# Designing a minibinder for bacterial aspartate 1-decarboxylase

How does a small protein grip a surface that is greasy in one place and charged in the next? That is the problem posed by this face of aspartate 1-decarboxylase, the bacterial enzyme that makes beta-alanine from aspartate. Exposed strands offer aliphatic side chains, but basic residues sit among them and acidic ones lie at one edge. A binder has to cover the greasy parts without leaving the charges unanswered.

The target, aspartate 1-decarboxylase: MMRTIAKSKLHGLRVTATDLNYGGSLTLDADLLKAADLVAGERVQVVNLNNGHRLETYVIEGPAGSGECILNGPAALRGSPGDIVHVISYGLYPDGEDTRGLPKSVVVDESNRPLPG

The starting design, a 64-residue minibinder: DRKNIWYLVYRSKDTGEYYWLFVYDDGTVLVWDPDDTGETIPASEIEELVKKLNLELVMKEKKN

The predicted pose of the binder on its target:
């Protein structure tokens, strides 16, 4: 049996922009992708702390060091610039695999940079 | 409806875990705990929460 288990979670990300006229996705600074064990195209859940909305999409890579967190396409209707979100990724793990250290947690500062951890 | 006027982030000195607080103009605060459990409290109770959980302020941002 395979179990879907939370793999990583980015906490407290500030939405930097929304872009309704772009393909549905979440743009994240490449440094955030690396810190959260994410690759471009990976499925994520986005939870908006300001309004309680939850959505699923996939990540795309933004410039490293940019702090970008952009809600694109339909995701743009689920938040506004300045909103605070968590971004959660999941993995498939065989039954019996030790997942007790998951998810990998990354908290960010006001510029969307990973805080020391 | 209500307007978010402050965004506050605290970290527990005991556990290292984070709490996200949204302070609204109606005197209420939405508190998100590390497990994504939300609770609304009066703004007057922030100081008690900070003491109870041994929290330190990490970030404070005034909203427009």

The binding outcomes here are judged from how predicted structures score at the interface, so structures and outcomes alike are computed, not measured.

In the starting model, the binder's Trp20, Phe22 and Trp32 cover the target's Leu49 and its surroundings, while Tyr7 rests on Ile84 and Tyr18 on Val107 and Leu115. Binder Asp36 pairs with the target's Lys9, and binder Glu61 with its Arg14. Each design below changes the template, meaning the best design so far.

1. What if two polar positions on the binder's strands turn purely aromatic, with Tyr7 to Phe and Asp36 to Phe? This design is a poorer predicted binder than the template, which stays as it was. Tyr7 lies against the target's Ile84; Asp36 forms a salt bridge with Lys9 and a hydrogen bond to His86. The new side chains are not placed with confidence, but Phe cannot replace the charge of Asp, which may be part of the loss.

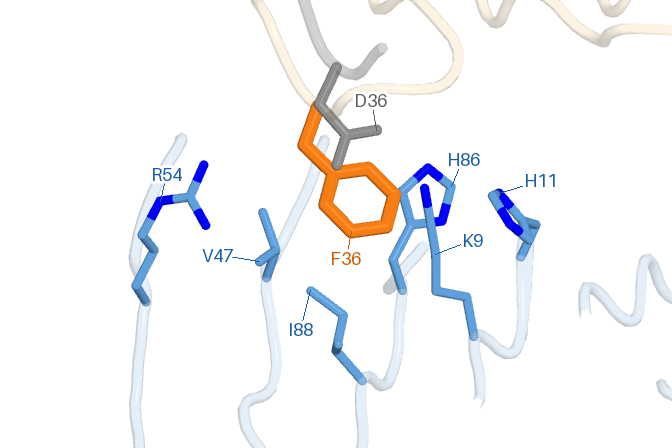
Asp36 to Phe near the target's Lys9, His86 and Ile88, with the old side chain gray, the new one orange and the target blue. In every panel, a dashed line is a polar contact in that particular model; the discussion ignores those that don't recur across predictions.

2. Does Asp36 to Phe fare differently when paired with Tyr18 to Trp on strand 2? The modelled interaction gets weaker, and neither replacement is kept. Tyr18 covers the target's Val107 and Leu115, a greasy spot where a larger aromatic ring seems reasonable. Asp36 again gives up its charge beside Lys9, a plausible cost, but the model of the variant is too uncertain to show where either new ring goes.

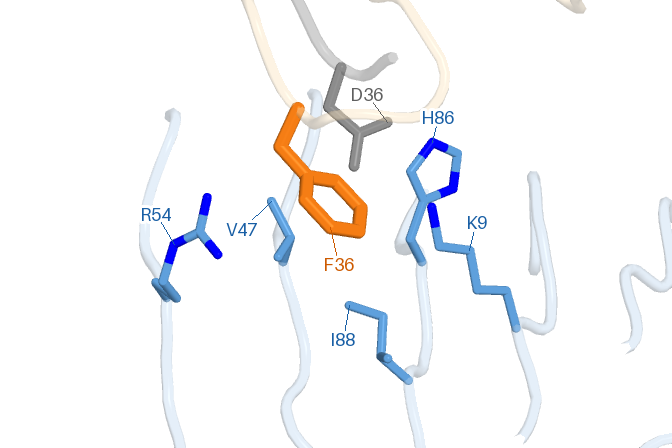
Asp36 to Phe, shown with the target's Lys9, Val47, Arg54 and His86.

3. Can the binder take smaller, polar side chains at two separate places, Phe22 to Asn on strand 2 and Lys63 to Ser in the tail? The pair is predicted to be deleterious, so the template is unchanged. Phe22 sits over the target's Leu49, Asn50 and Ile84, while Lys63 lies near Arg14, a like charge. Asn has far less greasy surface than Phe, which probably matters next to Leu49 and Ile84. The new contacts cannot be read reliably.

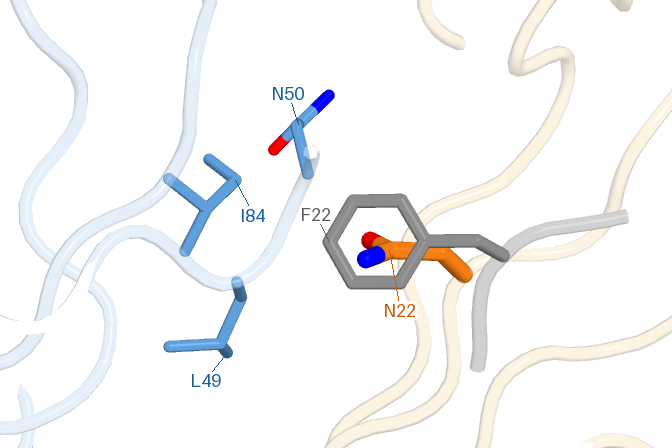
Phe22 to Asn beside the target's Leu49, Asn50 and Ile84.

4. What does a change of charge do on strand 5, with Met59 to Glu and Glu61 to Lys? It is expected to hurt, and the template stands. Met59 touches the target's Glu110, and Glu61 forms a salt bridge with Arg14. Both replacements put like charge near like: Glu faces Glu110, and Lys faces Arg14. Repulsion is a likely reason, though the variant's own arrangement remains unclear.

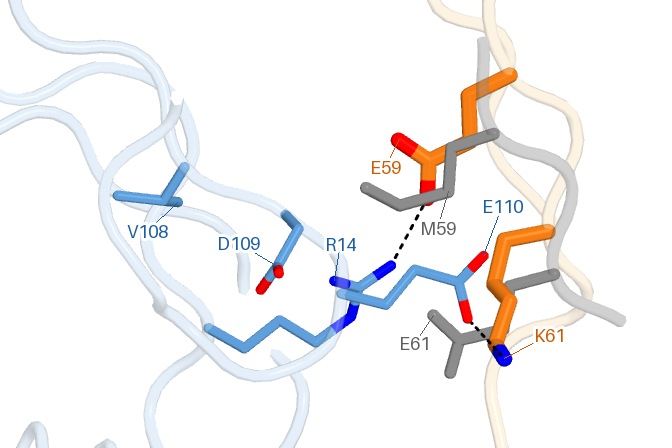
Met59 to Glu and Glu61 to Lys, near the target's Arg14, Asp109 and Glu110.

5. What do Asp1 to Ser at the start of the chain and Pro34 to Met in a loop bring? This design is predicted to bind much more tightly, and both replacements enter the template. Residue 1 has no lasting contact with the target before or after. Pro34 only grazes Lys9, whereas Met34 lies against His11 and its backbone hydrogen-bonds to Lys9. The longer, flexible Met side chain may reach His11 better, but the two changes were not tested apart.

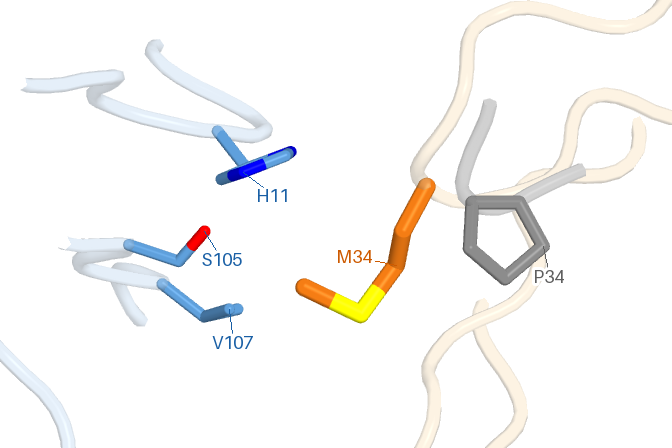
Pro34 to Met, with the target's His11, Ser105 and Val107.

6. How much do the charges at the end of the binder matter, if Glu61 becomes Gly and Lys63 becomes Ala? The modelled interaction gets far weaker, and the template keeps both original residues. Glu61 pairs with the target's Arg14, while Lys63 sits near that same Arg with a like charge. Gly has no side chain to answer Arg14, which probably outweighs any relief from removing Lys63. No trustworthy placement is available for the new residues.

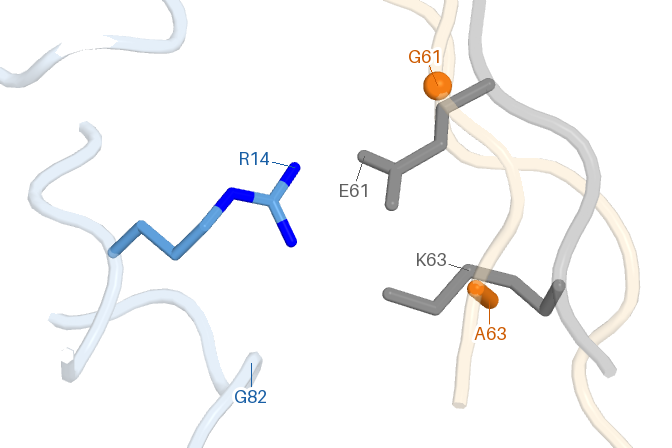
Glu61 to Gly and Lys63 to Ala around the target's Arg14 and Gly82.

7. What happens when Tyr18 to Trp is combined with Met59 to Arg? The result is a better predicted binder, and the template takes on both. Trp18 keeps the contacts Tyr18 had, with the target's Val107 and Leu115. At position 59, Met rests on Asp109 and Glu110; Arg stays against Glu110 and adds a salt bridge to it. Opposite charge is a sensible reason for a gain there, although Trp18 may also contribute.

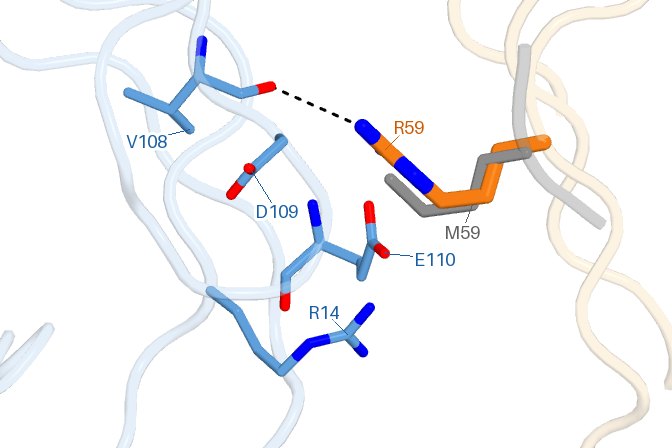
Met59 to Arg beside the target's Arg14, Asp109 and Glu110.

8. Can the aromatic pair on strand 2 be trimmed, with Trp18 to Tyr and Trp20 to Phe, while Ala43 to Val and Lys63 to Leu add greasy bulk elsewhere? The set is predicted to be strongly deleterious, and none of it is carried forward. Trp18 covers Val107 and Leu115; Trp20 spans the target's His11, Gly12, Leu49 and His86. Smaller rings could cover less of that surface. Ala43, on the helix, has no lasting contact, and Lys63 lies near Arg14. The variant's pose is uncertain, so the blame cannot be divided.

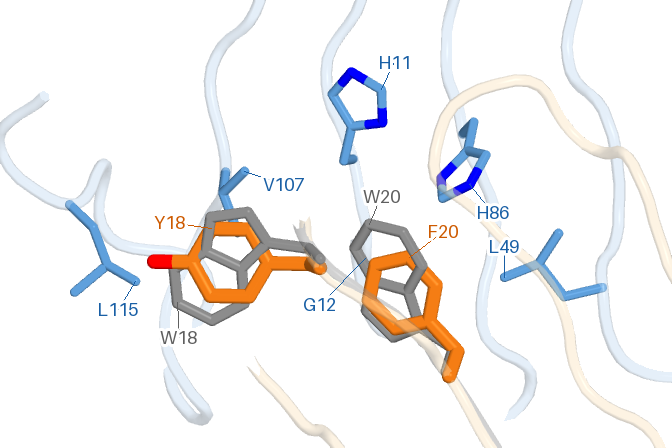
Trp18 to Tyr and Trp20 to Phe, laid onto the earlier design's pose, near the target's His11, Leu49, Val107 and Leu115.

9. Do larger side chains help at the rim, with Tyr24 to Arg and Leu30 to Tyr? This design is predicted to bind more weakly, so the template does not change. Arg24 grazes the target's Asn50 just as Tyr24 does, and Tyr30 trades a slight touch on Leu49 for contact with Gly52. Nearby, binder Trp32 gains Val47 and Gly52, and Asn4 hydrogen-bonds to the backbone of Asn50. Binder Asp36, however, loses its hydrogen bond to His86. Gains outnumber losses, so the contacts do not explain the result.

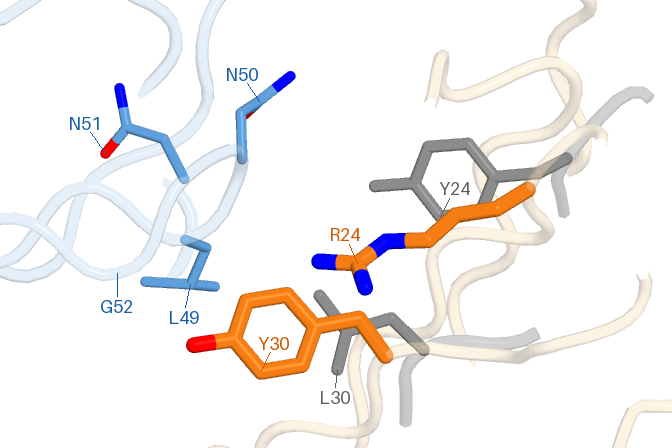
Tyr24 to Arg and Leu30 to Tyr, with the target's Leu49, Asn50 and Gly52.

10. What follows from a slightly longer amide, Asn4 to Gln, together with Gly38 to Pro on strand 4? The pair is predicted to be beneficial, and both replacements join the template. Asn4 only skims the target's Asn50, while Gln4 hydrogen-bonds to it; the extra length may make that possible. Position 38 has no lasting contact either way. Binder Trp32 also reaches Val47 and Gly52, although Asp36 loses its hydrogen bond to His86. The two replacements cannot be credited separately.

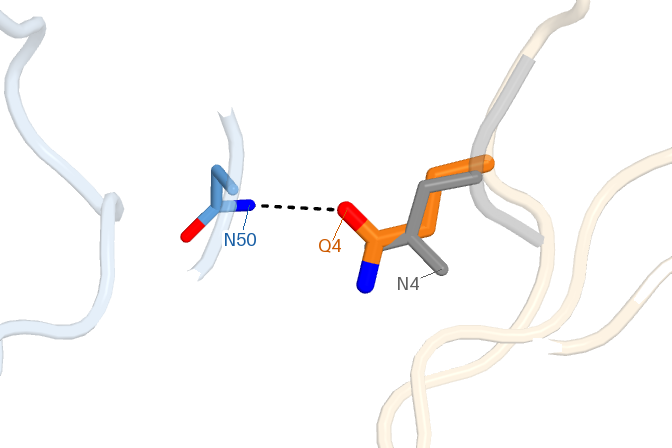
Asn4 to Gln beside the target's Asn50.

11. Will the middle of the interface accept more polar groups, through Trp32 to Tyr and Met34 to Glu? The modelled interaction gets much weaker, and the template keeps Trp and Met. Tyr32 retains contact with the target's Leu49 and the hydrogen bond to its backbone, but loses Val47 and Gly52. Glu34 still touches His11, and its backbone still bonds to Lys9 but no longer to His11. The smaller ring at 32 probably accounts for some of the lost coverage.

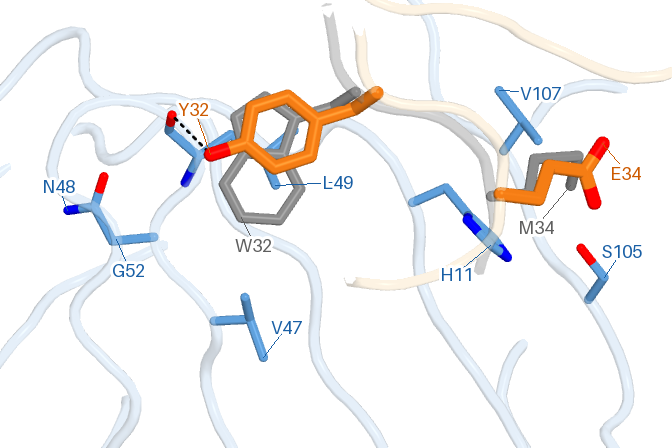
Trp32 to Tyr and Met34 to Glu, near the target's His11, Val47, Leu49 and Gly52.

12. How does Asp36 to Phe behave in the current template, alongside Ile5 to Leu, Tyr7 to Phe and Glu39 to Gln? This design is a better predicted binder, and all four replacements are kept. Asp36 pairs with the target's Lys9 and Arg54; Phe36 instead covers Lys9, Val47, His86, Val87 and Ile88. Binder Asp35 now pairs with Lys9, so that charge is still answered, which may be why Phe is tolerated here. The backbone of binder Asp33 also bonds to His86. Phe7 stays on Ile84, and positions 5 and 39 lack lasting contacts. No single replacement is isolated.

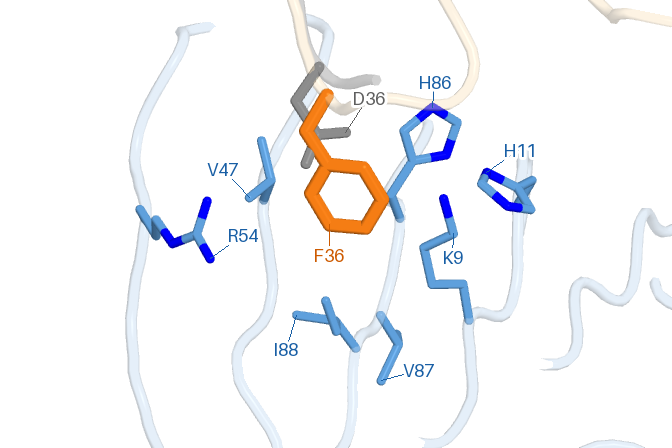
Asp36 to Phe among the target's Lys9, Val47, His86, Val87 and Ile88.

13. What if strand 2 carries a smaller greasy residue and a new charge, with Phe22 to Val and Tyr24 to Asp? The pair is expected to hurt badly, and the template stays put. Phe22 covers the target's Leu49, Asn50 and Ile84, whereas Tyr24 barely meets Asn50. Val is greasy but much smaller than Phe, so reduced coverage is a fair inference. The variant's contacts are not confidently modelled.

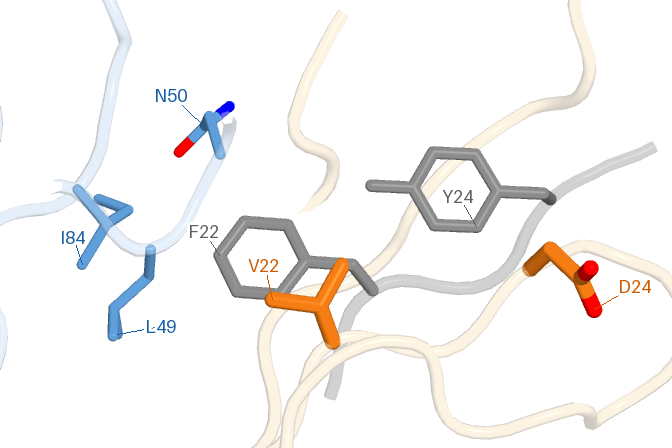
Phe22 to Val and Tyr24 to Asp near the target's Leu49, Asn50 and Ile84.

14. Can a flexible Met stand in for the ring at Phe36, while Arg59 becomes Lys? It is a much poorer predicted binder, and neither replacement is adopted. Met36 keeps the target's Lys9, Val47, His86 and Ile88 but loses Val87, and the backbone bond from binder Asp33 to His86 disappears. Lys59 still touches Glu110 and forms a salt bridge with it, while remaining near Arg14. The lost contacts fit the direction of the change but seem small for its size.

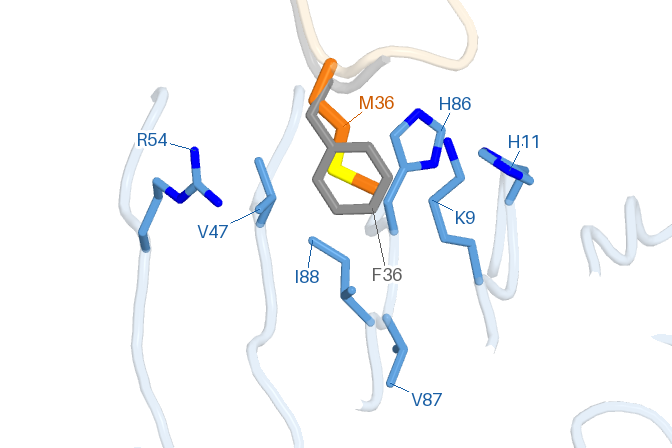
Phe36 to Met, with the target's Lys9, Val47, His86, Val87 and Ile88.

15. What do Phe7 to Gly on strand 1 and Arg59 to Glu on strand 5 do together? The modelled interaction gets far weaker, so Phe7 and Arg59 remain in the template. Phe7 rests on the target's Ile84, a contact Gly has no side chain to make. Arg59 lies against Glu110, where Glu would bring like charge. Either could plausibly contribute, but the variant's pose is too unsure to separate them.

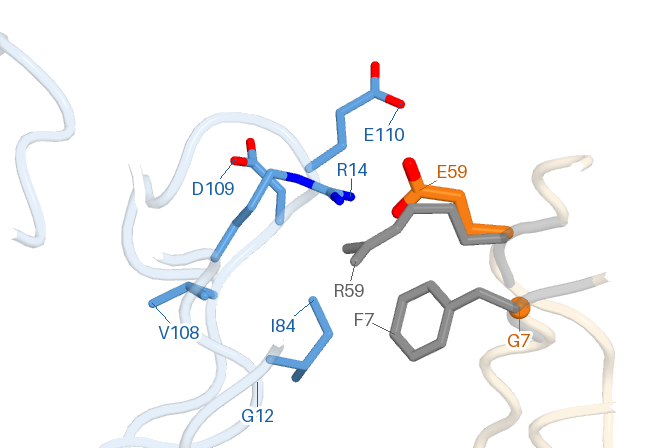
Phe7 to Gly and Arg59 to Glu, laid onto the earlier design's pose, near the target's Ile84, Arg14 and Glu110.

16. Could a polar ring serve at position 36, with Phe36 to His and the neighbouring Asp33 to Tyr? The pair is predicted to be highly deleterious, and the template is left alone. His36 loses every lasting contact that Phe36 makes with Lys9, Val47, His86, Val87 and Ile88. Tyr33 has none either, so the backbone bond from residue 33 to His86 is gone. The backbone of binder Met34 shifts its bond from Lys9 to His86, and Trp32 leaves Gly52. His is more polar than Phe, a likely handicap beside Val47 and Ile88.

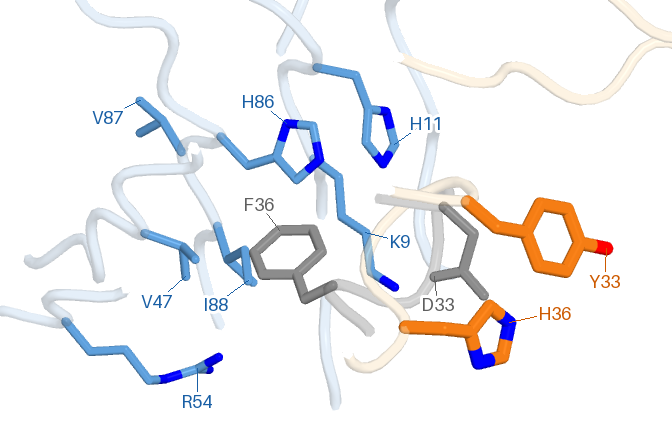
Asp33 to Tyr and Phe36 to His, with the target's Lys9, Val47, His86 and Ile88.

17. What comes of four replacements across the central strands: Phe22 to Tyr, Leu30 to Asn, Trp32 to Phe and Phe36 to Met? The design is predicted to bind far more weakly, and the template keeps its own residues. Tyr22 gains a hydrogen bond to the target's Asn50 but loses Ile84. Asn30 gives up a slight touch on Leu49. Phe32 retains only Leu49, losing Val47, Gly52 and the hydrogen bond to Leu49's backbone, while Met36 loses Lys9 and Val87. Binder Asp33 and Asp35 also drop their bonds to His86 and Lys9. The smaller ring at 32 is one likely cause among several.

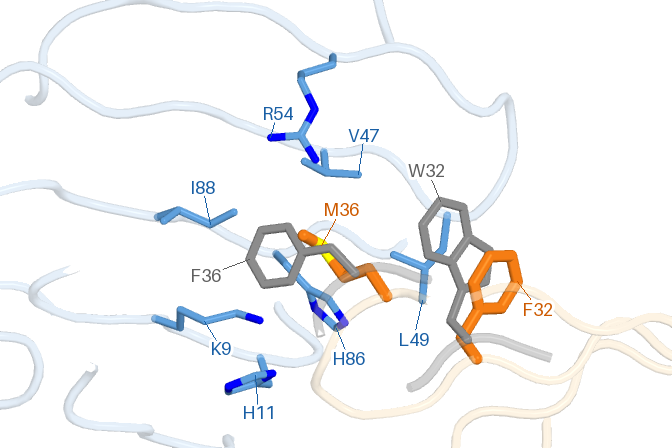
Trp32 to Phe and Phe36 to Met, near the target's Val47, Leu49, His86 and Ile88.

18. How do a smaller, polar ring and an uncharged amide perform, as Trp18 to His and Glu61 to Gln? The modelled interaction gets weaker, and both replacements are set aside. His18 still touches the target's Val107 but not Leu115. Gln61 has no lasting contact, so the salt bridge between Glu61 and Arg14 is lost; without a negative charge, Gln cannot restore it. Binder Phe36 also leaves Val87, and Lys63 no longer sits near Arg14.

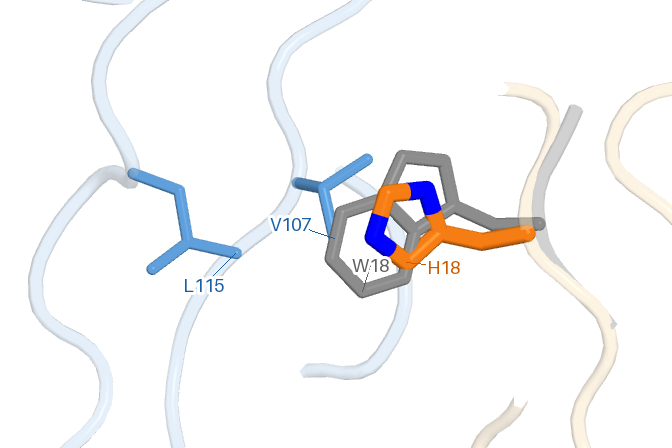
Trp18 to His beside the target's Val107 and Leu115.

19. What if one position gains a charge while others turn greasy, with Phe22 to Lys, Tyr24 to Leu, Leu30 to Phe and Arg59 to Val? This design is expected to be a much poorer binder, and the template stands. Phe22 covers Leu49, Asn50 and Ile84, and Arg59 lies against Glu110; Tyr24 and Leu30 meet the target only lightly. Lys puts a charge where the surface is partly greasy, and Val removes one beside an acid. Both are plausible costs, though no dependable pose shows the outcome.

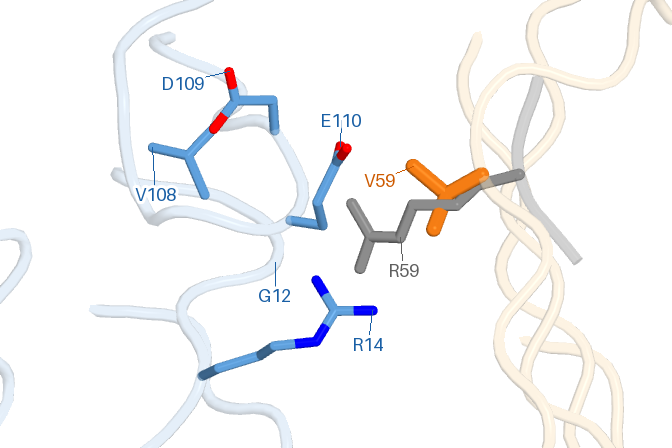
Arg59 to Val near the target's Arg14, Asp109 and Glu110.

The overall best is therefore the design from question 12, which is predicted to bind far more tightly than the starting design. It carries Ser1, Gln4, Leu5, Phe7, Trp18, Met34, Phe36, Pro38, Gln39 and Arg59.

The best design: SRKQLWFLVYRSKDTGEWYWLFVYDDGTVLVWDMDFTPQTIPASEIEELVKKLNLELVRKEKKN

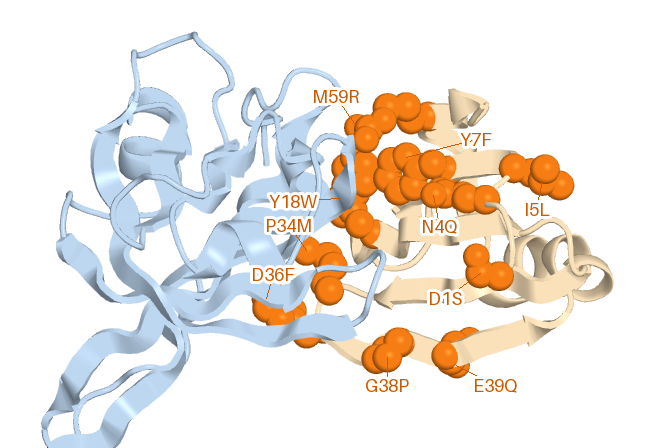
The whole final complex, with the target pale blue, the binder pale orange and the side chains that differ from the start as orange spheres.

What does this target want from a binder? The predictions favor a broad aromatic surface with matched charges around it. At the center, Trp20 and Trp32 cover the region around the target's Leu49, and Phe22 reaches Ile84 as well. Every replacement tried at these three positions came in a weaker design, always with other changes. Keeping large aromatics there is the safer choice, and polar or smaller side chains are best avoided.

At the sides, Trp18 suits Val107 and Leu115, and an aromatic at position 7 suits Ile84. Met34 is favored beside His11. Position 36 depends on context: Phe appears in two weaker designs made from the start, yet in the best design it covers Val47, His86 and Ile88 while Asp35 answers Lys9. Once Phe is in place, the designs with Met or His there are weaker.

At the charged edge, Glu61 suits Arg14, and Lys, Gly and Gln all appear there in weaker designs. Arg59 suits Glu110. Glu or Val in its place looks unwise, and even Lys, which keeps the charge, comes in a much weaker design that the contacts only partly explain. Lys63 looks awkward near Arg14, but no design that replaced it improved, and none tested it alone.

Most of these lessons come from replacements made together, so they are guides for the next design rather than settled rules, and whether any of these proteins really binds remains unknown.